Scientist: The target is a MerR family transcriptional regulator from Deinococci.

Target sequence: MPYTIGELARAFGLSPDALRYYERLGLLAPSGRSPGGVRLYGEEAFRRLRFIKEAQAAGLKLEDIAWILRAVEEGHPPCRHVREALAKRLAEVRRRLRELQALEAALAERLAYAEAHPDPACDGRDRCVYLDPLDPGARSRV

Starting minibinder sequence: GDAEELVRIILSLLADGMDEDDVEFAIRTLAREINPGGTFSDDEIEEMYNFLRAAFNSDDFDIEAAVEFVRRFLNR

Predicted starting complex, target first:
């Protein structure tokens, strides 16, 4: 049952340095040492690492996962913290989606103009009419 | 030293494919361990991330330069 750090890393496709980093965060702890003094990790470490990987796959970030696991260590059930982390993550994703949608619309407008005006009277200086501000822009055409 | 360990860990996380937000969190965590009294803005953490990411992707990666950049950053 007990694993060395190398065996645990291989089981999850991670580097030993990544696992040592998880230890520094308090996300993993060895369960003991071999007679030769090598750190050994038990079933709890394996289960926690599986939880971390599952939570990351669900879209949670490591900071939030650490917060959830600290709450569990303090005796709190994890479900409320997981729900809060998911809500936070969804709000962040929705914000980024709105930003990307705005960028898509702006690019589509610029491209439509460029396709309709394929031979512009560019002055050849460090400016291009295709990059002029969209209305209401910070910069007007001169 | 501490800067060397930070660089080694962050490069390993990048090699494992960890996304930017988690790598930046790691940078902040490790920097705070090295300089507990220090505070680092989000822009400063992003600057360190961008430098290490660029170094990670470089054919001419110079680990000593990366360590020196981190050391200077942590001691400012």
């Amino acid at each position: 049952m007990p694993y060395t750090i190398g065996e645990l890393a291989r089981a999850f496709g991670l580097s030993p340095d990544a696992l040592r980093y998880y230890e520094r965060l308090g996300l993993l702890a060895p369960s003991g040492r071999s007679p030769g003094g090598v750190r050994l990790y038990g079933e709890e470490a394996f289960r926690r690492l599986r939880f971390i990987k599952e939570a990351q796959a669900a879209g949670l970030k490591l900071e939030d996962i650490a917060w959830i696991l600290r709450a569990v260590e303090e005796g709190h059930p994890p479900c409320r913290h997981v729900r809060e982390a998911l809500a936070k993550r969804l709000a962040e994703v929705r914000r980024r989606l709105r930003e990307l949608q705005a960028l898509e619309a702006a690019l589509a407008e610029r491209l439509a103009y460029a396709e309709a005006h394929p031979d512009p009277a560019c002055d050849g200086r460090d400016r291009c009419v295709y990059l002029d501000p969209l209305d209401p822009g910070a910069r007007s055409r001169v | 030293g501490d800067a060397e360990e930070l660089v080694r860990i962050i490069l390993s996380l990048l090699a494992d494919g960890m996304d930017e937000d988690d790598v930046e969190f790691a940078i902040r965590t490790l920097a705070r361990e090295i300089n507990p009294g220090g505070t680092f803005s989000d822009d400063e953490i992003e600057e360190m991330y961008n430098f290490l990411r660029a170094a990670f992707n470089s054919d001419d990666f110079d680990i000593e330069a990366a360590v020196e950049f981190v050391r200077r950053f942590l001691n400012r």

Colleague: The structures and the direction of each change in binding are computational predictions, with no measurement to confirm them.

Scientist: What happens with binder Glu5 to Gln and Asp22 to Phe?

Colleague: Glu5 in helix 1 forms a salt bridge with target Arg24. Asp22 in helix 2 lies against target Lys61 and Leu62, hydrogen bonding to the Leu62 backbone. The variant scores far below the starting design, with no reliable placement on the target. Removing two acids beside basic residues may be responsible.

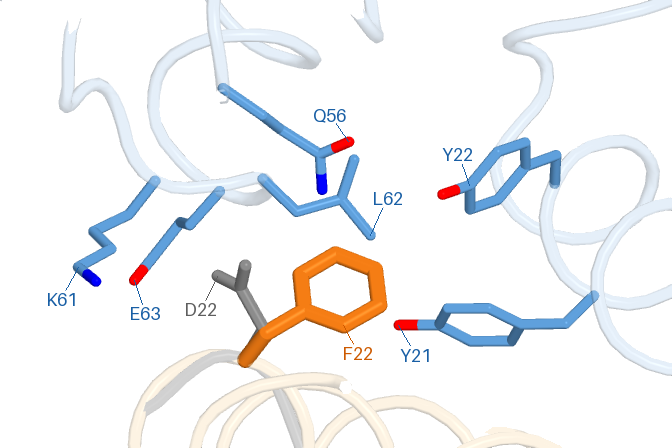
Asp22 to Phe, overlaid on the earlier pose near target Lys61 and Leu62, with the old side chain gray, the new orange and target residues blue. Each close-up shows one of several predicted models, with close polar atoms joined by dashes; only those that persist from model to model count as bonds in the text.

Scientist: And Ser12 to Ala with Met18 to His?

Colleague: Ser12 in helix 1 touches and hydrogen bonds to target Asp17, while Met18, in a loop, rests on target Tyr22. The predicted effect is positive, and both are carried forward. Ala12 only grazes target Ser15, Asp17 and Ala18, and binder Leu30 loosens from target Arg24. His18 gains a hydrogen bond to Tyr22, which may help, though the two substitutions cannot be separated.

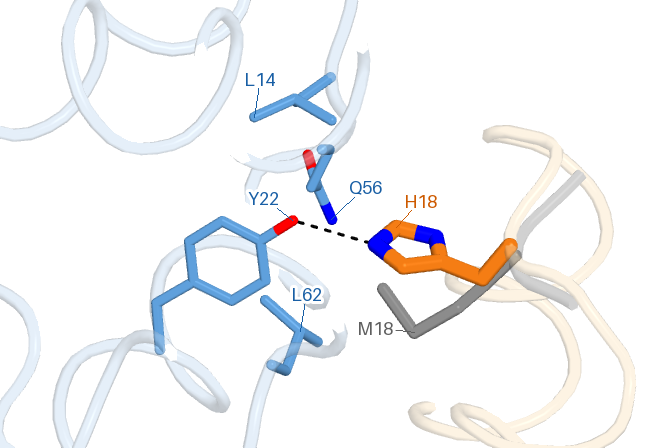
Met18 to His beside target Tyr22, Gln56 and Leu62.

Scientist: What about Ala15 to Gln and Glu24 to Lys?

Colleague: These sit in helices 1 and 2, and neither contacts the target consistently. The variant outperforms the best design so far in silico, so both stay. The new side chains also lack steady contacts, leaving the gain unexplained.

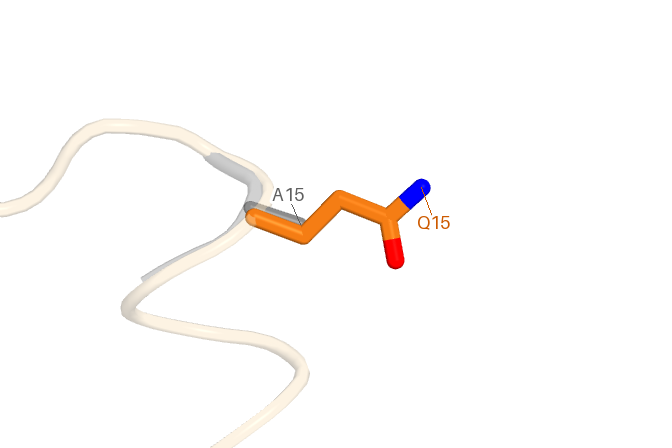
Ala15 to Gln, with no target residue close enough to draw.

Scientist: Asp16 to Phe with Asp21 to Leu?

Colleague: Asp16 in helix 1 nestles against target Leu14 and Ser15, hydrogen bonding to the serine's side chain and backbone. Asp21 in helix 2 touches target Lys61 and forms salt bridges with Arg89 and Arg96. The pair is predicted to be strongly deleterious, and no dependable pose emerges. Hydrophobic side chains cannot supply either set of polar bonds.

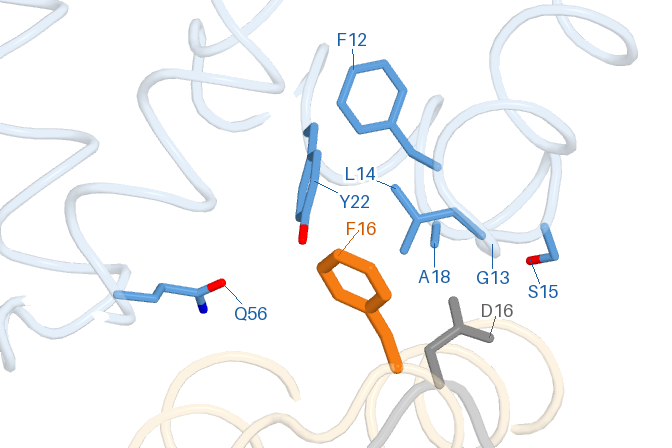
Asp16 to Phe near target Leu14, Ser15 and Tyr22.

Scientist: How does Asp16 to Arg with Phe25 to Asn fare?

Colleague: Asp16 holds target Ser15, and Phe25 in helix 2 leans on target Leu25 and Glu63. The variant scores far below the best design so far, and its position is uncertain. Either the charge reversal or the missing ring could contribute.

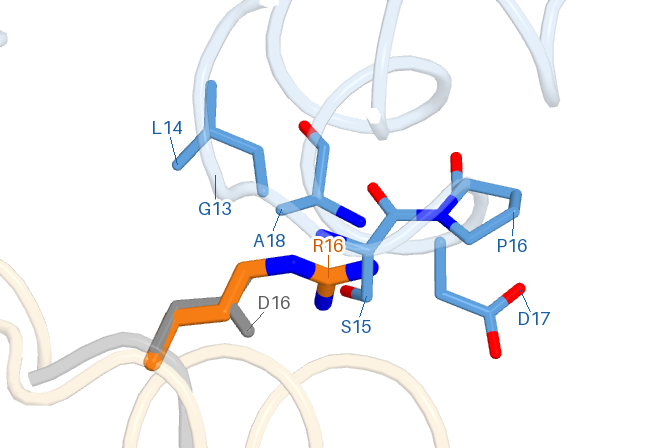
Asp16 to Arg, overlaid on the earlier pose near target Ser15 and Asp17.

Scientist: And Ile9 to Val with Asp22 to Asn?

Colleague: Ile9 in helix 1 rests on target Tyr21, and Asp22 meets target Lys61 and Leu62. The predicted effect is strongly negative, without a credible pose. Both substitutions are conservative, so either a single carbon or a single charge may matter considerably.

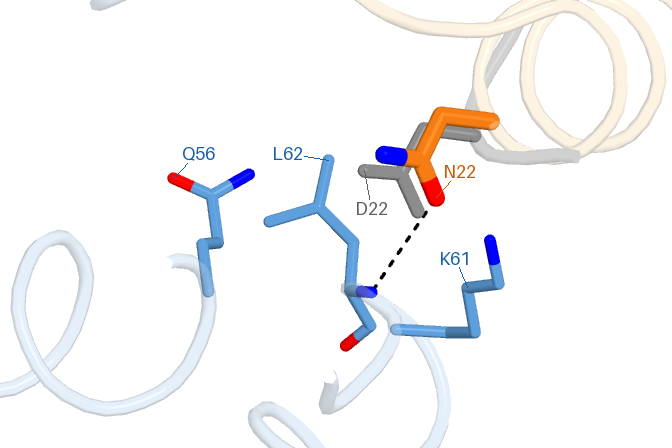
Asp22 to Asn near target Gln56, Lys61 and Leu62.

Scientist: What does Phe25 to His do alone?

Colleague: The phenyl ring covers target Leu25 and Glu63. This variant underperforms in silico. His25 keeps Glu63 but loses Leu25, and binder Asp16 sits less closely against target Ser15. A smaller, more polar ring probably suits the leucine less well.

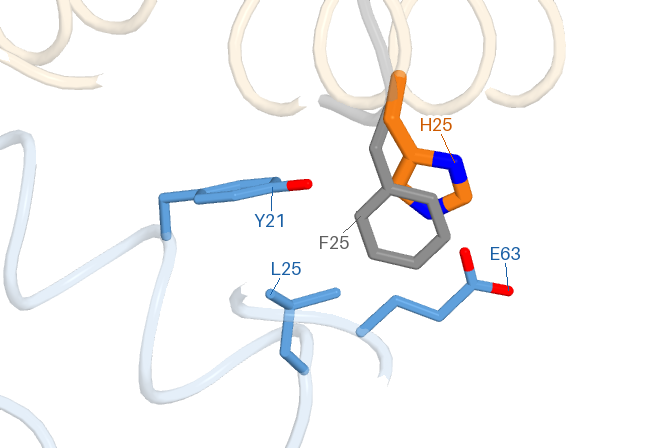
Phe25 to His beside target Tyr21, Leu25 and Glu63.

Scientist: Asp16 to Tyr together with Asp22 to Tyr?

Colleague: These aspartates hydrogen bond to the target backbone at Ser15 and Leu62, respectively. The variant is predicted to be highly deleterious and has no well-defined pose. Tyrosine can hydrogen bond, but its hydroxyl probably reaches too far to replace a short carboxylate.

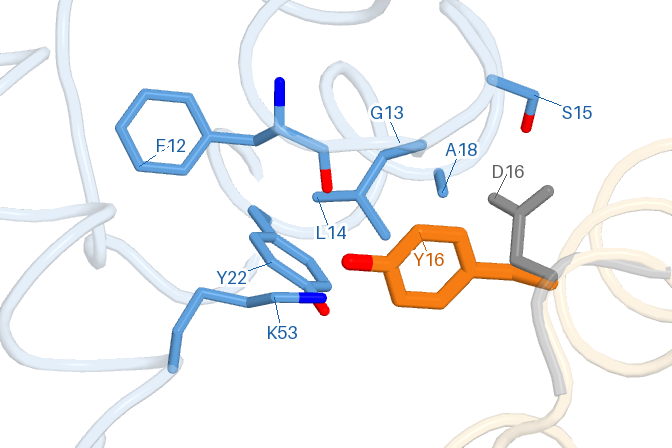
Asp16 to Tyr, overlaid on the earlier pose near target Leu14, Ser15 and Tyr22.

Scientist: What about Asp16 to Trp and Leu30 to Asp?

Colleague: Asp16 fits against target Leu14 and Ser15, whereas Leu30 in helix 2 only brushes target Arg24. The pair scores far below the best design so far, with no trustworthy placement. Any attraction between Asp30 and Arg24 seems insufficient to offset the loss of Asp16's hydrogen bonds.

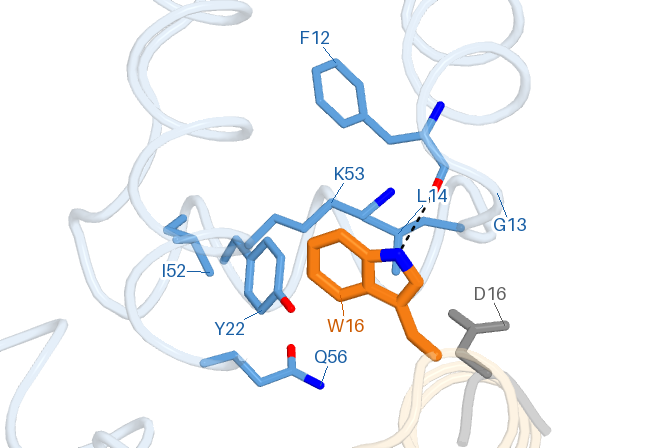
Asp16 to Trp near target Leu14, Tyr22 and Gln56.

Scientist: And Ala12 to Gly with Ala54 to Glu?

Colleague: Ala12 lightly touches target Ser15, Asp17 and Ala18, while Ala54 in helix 3 has no steady target contact. The predicted effect is negative. Gly12 grazes only Ser15, Glu54 gains no lasting contact, and binder Arg8 loses its packing and salt bridge with target Asp17. Glycine may loosen helix 1.

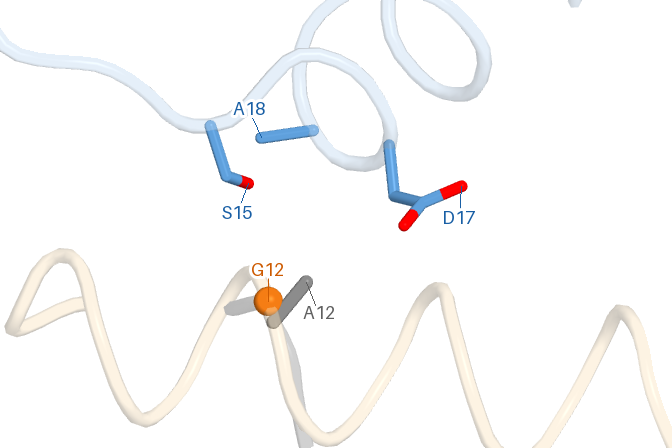
Ala12 to Gly beside target Ser15, Asp17 and Ala18.

Scientist: How about Thr29 to Leu?

Colleague: Thr29 in helix 2 skims target Tyr21 and Leu25. The substitution is predicted to be neutral and is not kept. Leu29 and binder Glu33 both come to rest against target Arg24, so extra contact there apparently adds little.

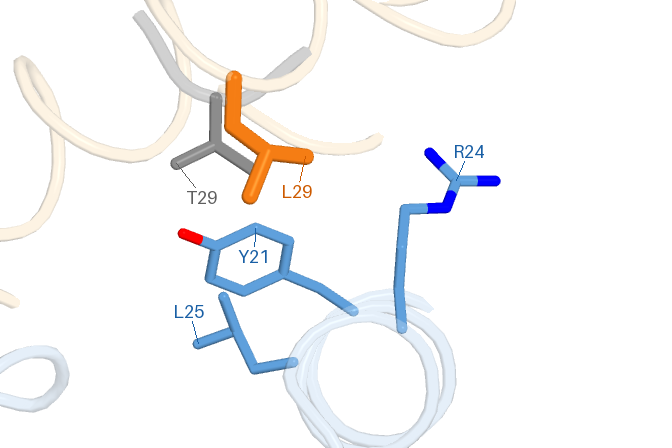
Thr29 to Leu near target Tyr21, Arg24 and Leu25.

Scientist: Glu5 to Leu with Asp16 to Asn?

Colleague: Glu5 pairs with target Arg24, and Asp16 bonds to target Ser15. The variant underperforms severely in silico and cannot be placed reliably. Asparagine keeps aspartate's shape, so charge may matter at position 16, but the missing Glu5 salt bridge could also be responsible.

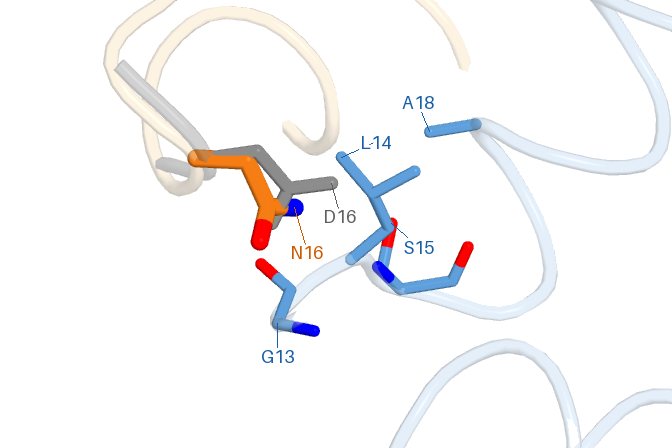
Asp16 to Asn, overlaid on the earlier pose near target Leu14 and Ser15.

Scientist: What does Asp22 to Asn do by itself?

Colleague: Asp22 touches target Lys61 and Leu62 and bonds to the Leu62 backbone. The variant scores far below the best design so far, although Asn22 keeps all those contacts. The negative charge is probably what counts, both near Lys61 and as a stronger acceptor for the backbone NH. This substitution could also account for the loss seen alongside Ile9 to Val.

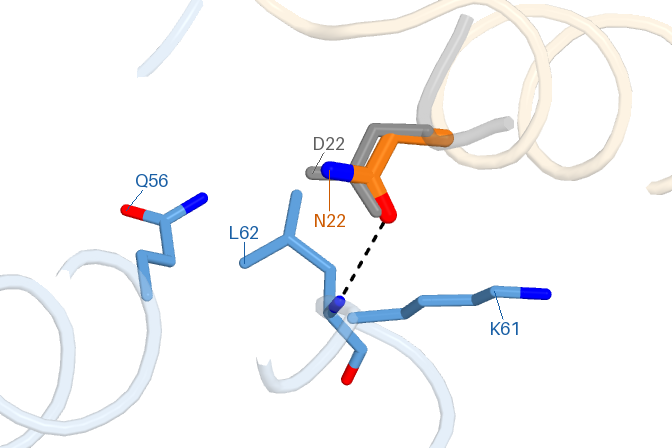
Asp22 to Asn beside target Lys61 and Leu62.

Scientist: And Asp16 to Phe with Ala26 to Gly?

Colleague: Asp16 engages target Leu14 and Ser15, and Ala26 in helix 2 sits against target Tyr21. The predicted effect is strongly negative, with the pose unresolved. Phenylalanine cannot replace the hydrogen bonds, and glycine removes a contacting methyl group, but their shares are unknown.

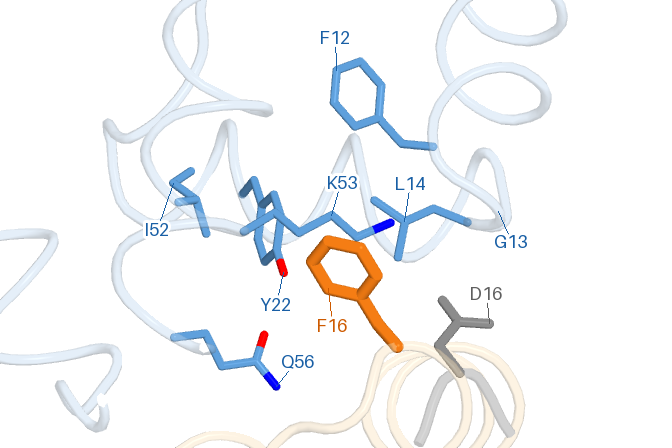
Asp16 to Phe near target Leu14, Tyr22 and Gln56.

Scientist: Arg8 to Tyr with Asp16 to Met?

Colleague: Arg8 in helix 1 lies along target Asp17 and forms a salt bridge with it, near Asp16's bonds to target Ser15. The combination is predicted to be strongly deleterious and yields no convincing pose. It probably strips helix 1 of two neighboring polar anchors.

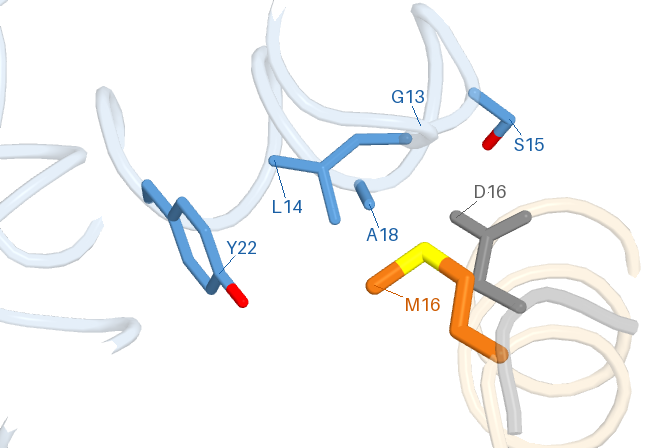
Asp16 to Met near target Leu14, Ser15 and Ala18.

Scientist: What happens with Ala12 to Gly alone?

Colleague: Ala12 has only faint contacts with target Ser15, Asp17 and Ala18. The variant underperforms by a wide margin in silico. Gly12 just reaches Ser15, and binder Arg8 again loses its salt bridge to Asp17, suggesting that alanine steadies the helix. The contacts do not explain why the loss was smaller with Glu54 present.

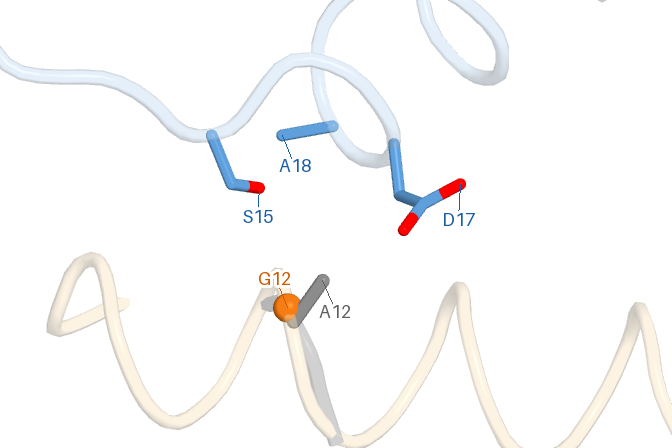
Ala12 to Gly near target Ser15, Asp17 and Ala18.

Scientist: And Asp19 to Ile?

Colleague: Asp19, in the loop before helix 2, touches target Lys61 and forms a salt bridge with it. The variant scores above the best design so far and replaces it. Ile19 only brushes target Lys61 and Arg89, so contacts do not explain the gain. Perhaps it eases repulsion among the binder's clustered acids.

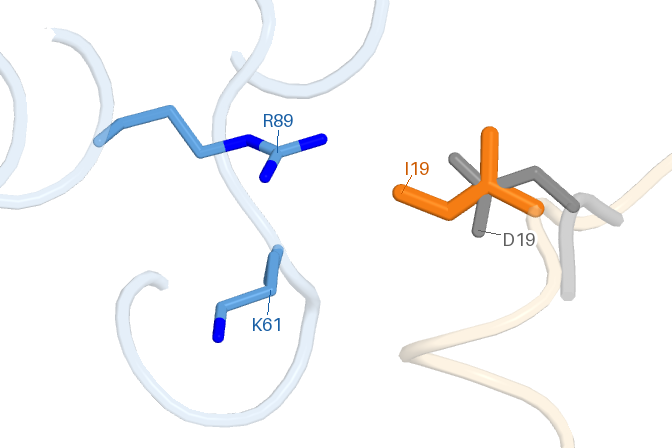
Asp19 to Ile beside target Lys61 and Arg89.

Scientist: What about Leu13 to Tyr?

Colleague: Leu13 in helix 1 tucks against target Ala18 and Tyr21. The predicted effect is strongly negative, and no reliable pose remains. The larger, rigid ring probably does not fit that space.

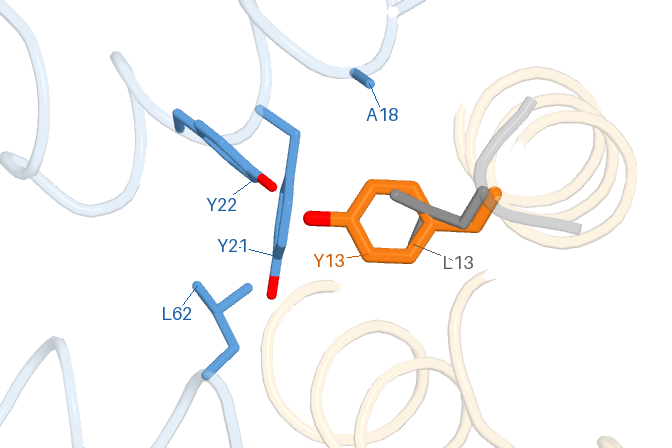
Leu13 to Tyr among target Ala18, Tyr21, Tyr22 and Leu62.

Scientist: And Asp16 to Met alone?

Colleague: Asp16 touches target Leu14 and bonds to the side chain and backbone of Ser15. The variant scores far below the best design so far. Met16 contacts target Leu14, Ala18 and Tyr22, with a backbone hydrogen bond to Gln56, and binder His18 gains target Gln56 and Leu62. However, the Ser15 bonds disappear, binder Leu13 leaves target Ala18, and binder Asp21 loses its salt bridge to target Arg89. The new packing apparently cannot replace the aspartate's anchoring.

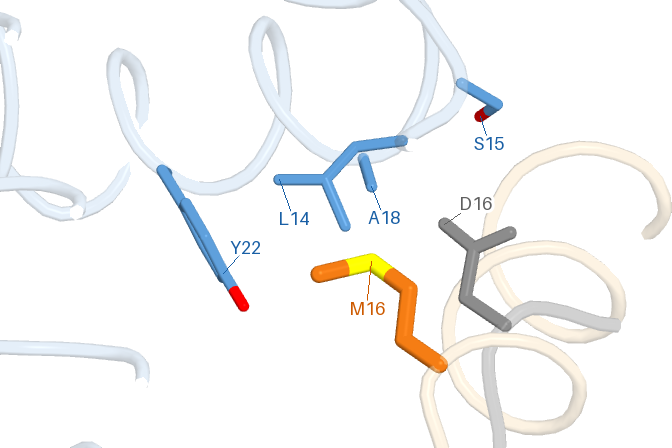
Asp16 to Met beside target Leu14, Ser15, Ala18 and Tyr22.

Scientist: Which design is best overall?

Colleague: The one combining Ser12 to Ala, Ala15 to Gln, Met18 to His, Asp19 to Ile and Glu24 to Lys. It scores far above the start, and its interface is predicted with confidence.

Final sequence: GDAEELVRIILALLQDGHIEDDVKFAIRTLAREINPGGTFSDDEIEEMYNFLRAAFNSDDFDIEAAVEFVRRFLNR

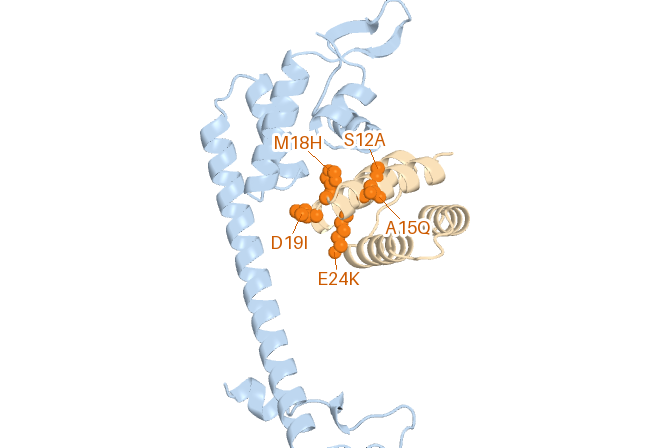
The final complex, with the target pale blue, the binder pale orange and side chains that differ from the start as orange spheres.

Scientist: So what does this target want from a binder?

Colleague: The predictions favor short acidic side chains at binder positions 16 and 22, bonding to target Ser15 and the Leu62 backbone. They also favor a leucine-sized residue at 13 against target Ala18 and Tyr21, phenylalanine over histidine at 25 against target Leu25, and alanine over glycine at 12.

Around these, binder Glu5 and Glu33 pair with target Arg24, binder Arg8 with target Asp17, and binder Asp21 with target Arg89 and Arg96, despite nearby Glu92. Binder Ile9 and Ala26 rest on target Tyr21, and binder His18 bonds to target Tyr22. None of these is tested alone, so their individual value is less certain.

The predictions argue against neutralizing or enlarging Asp16 or Asp22, crowding position 13, or putting glycine at 12. More contact is not automatically better: added packing at 29 is neutral, and position 19 scores higher with isoleucine than with a salt-bridging aspartate.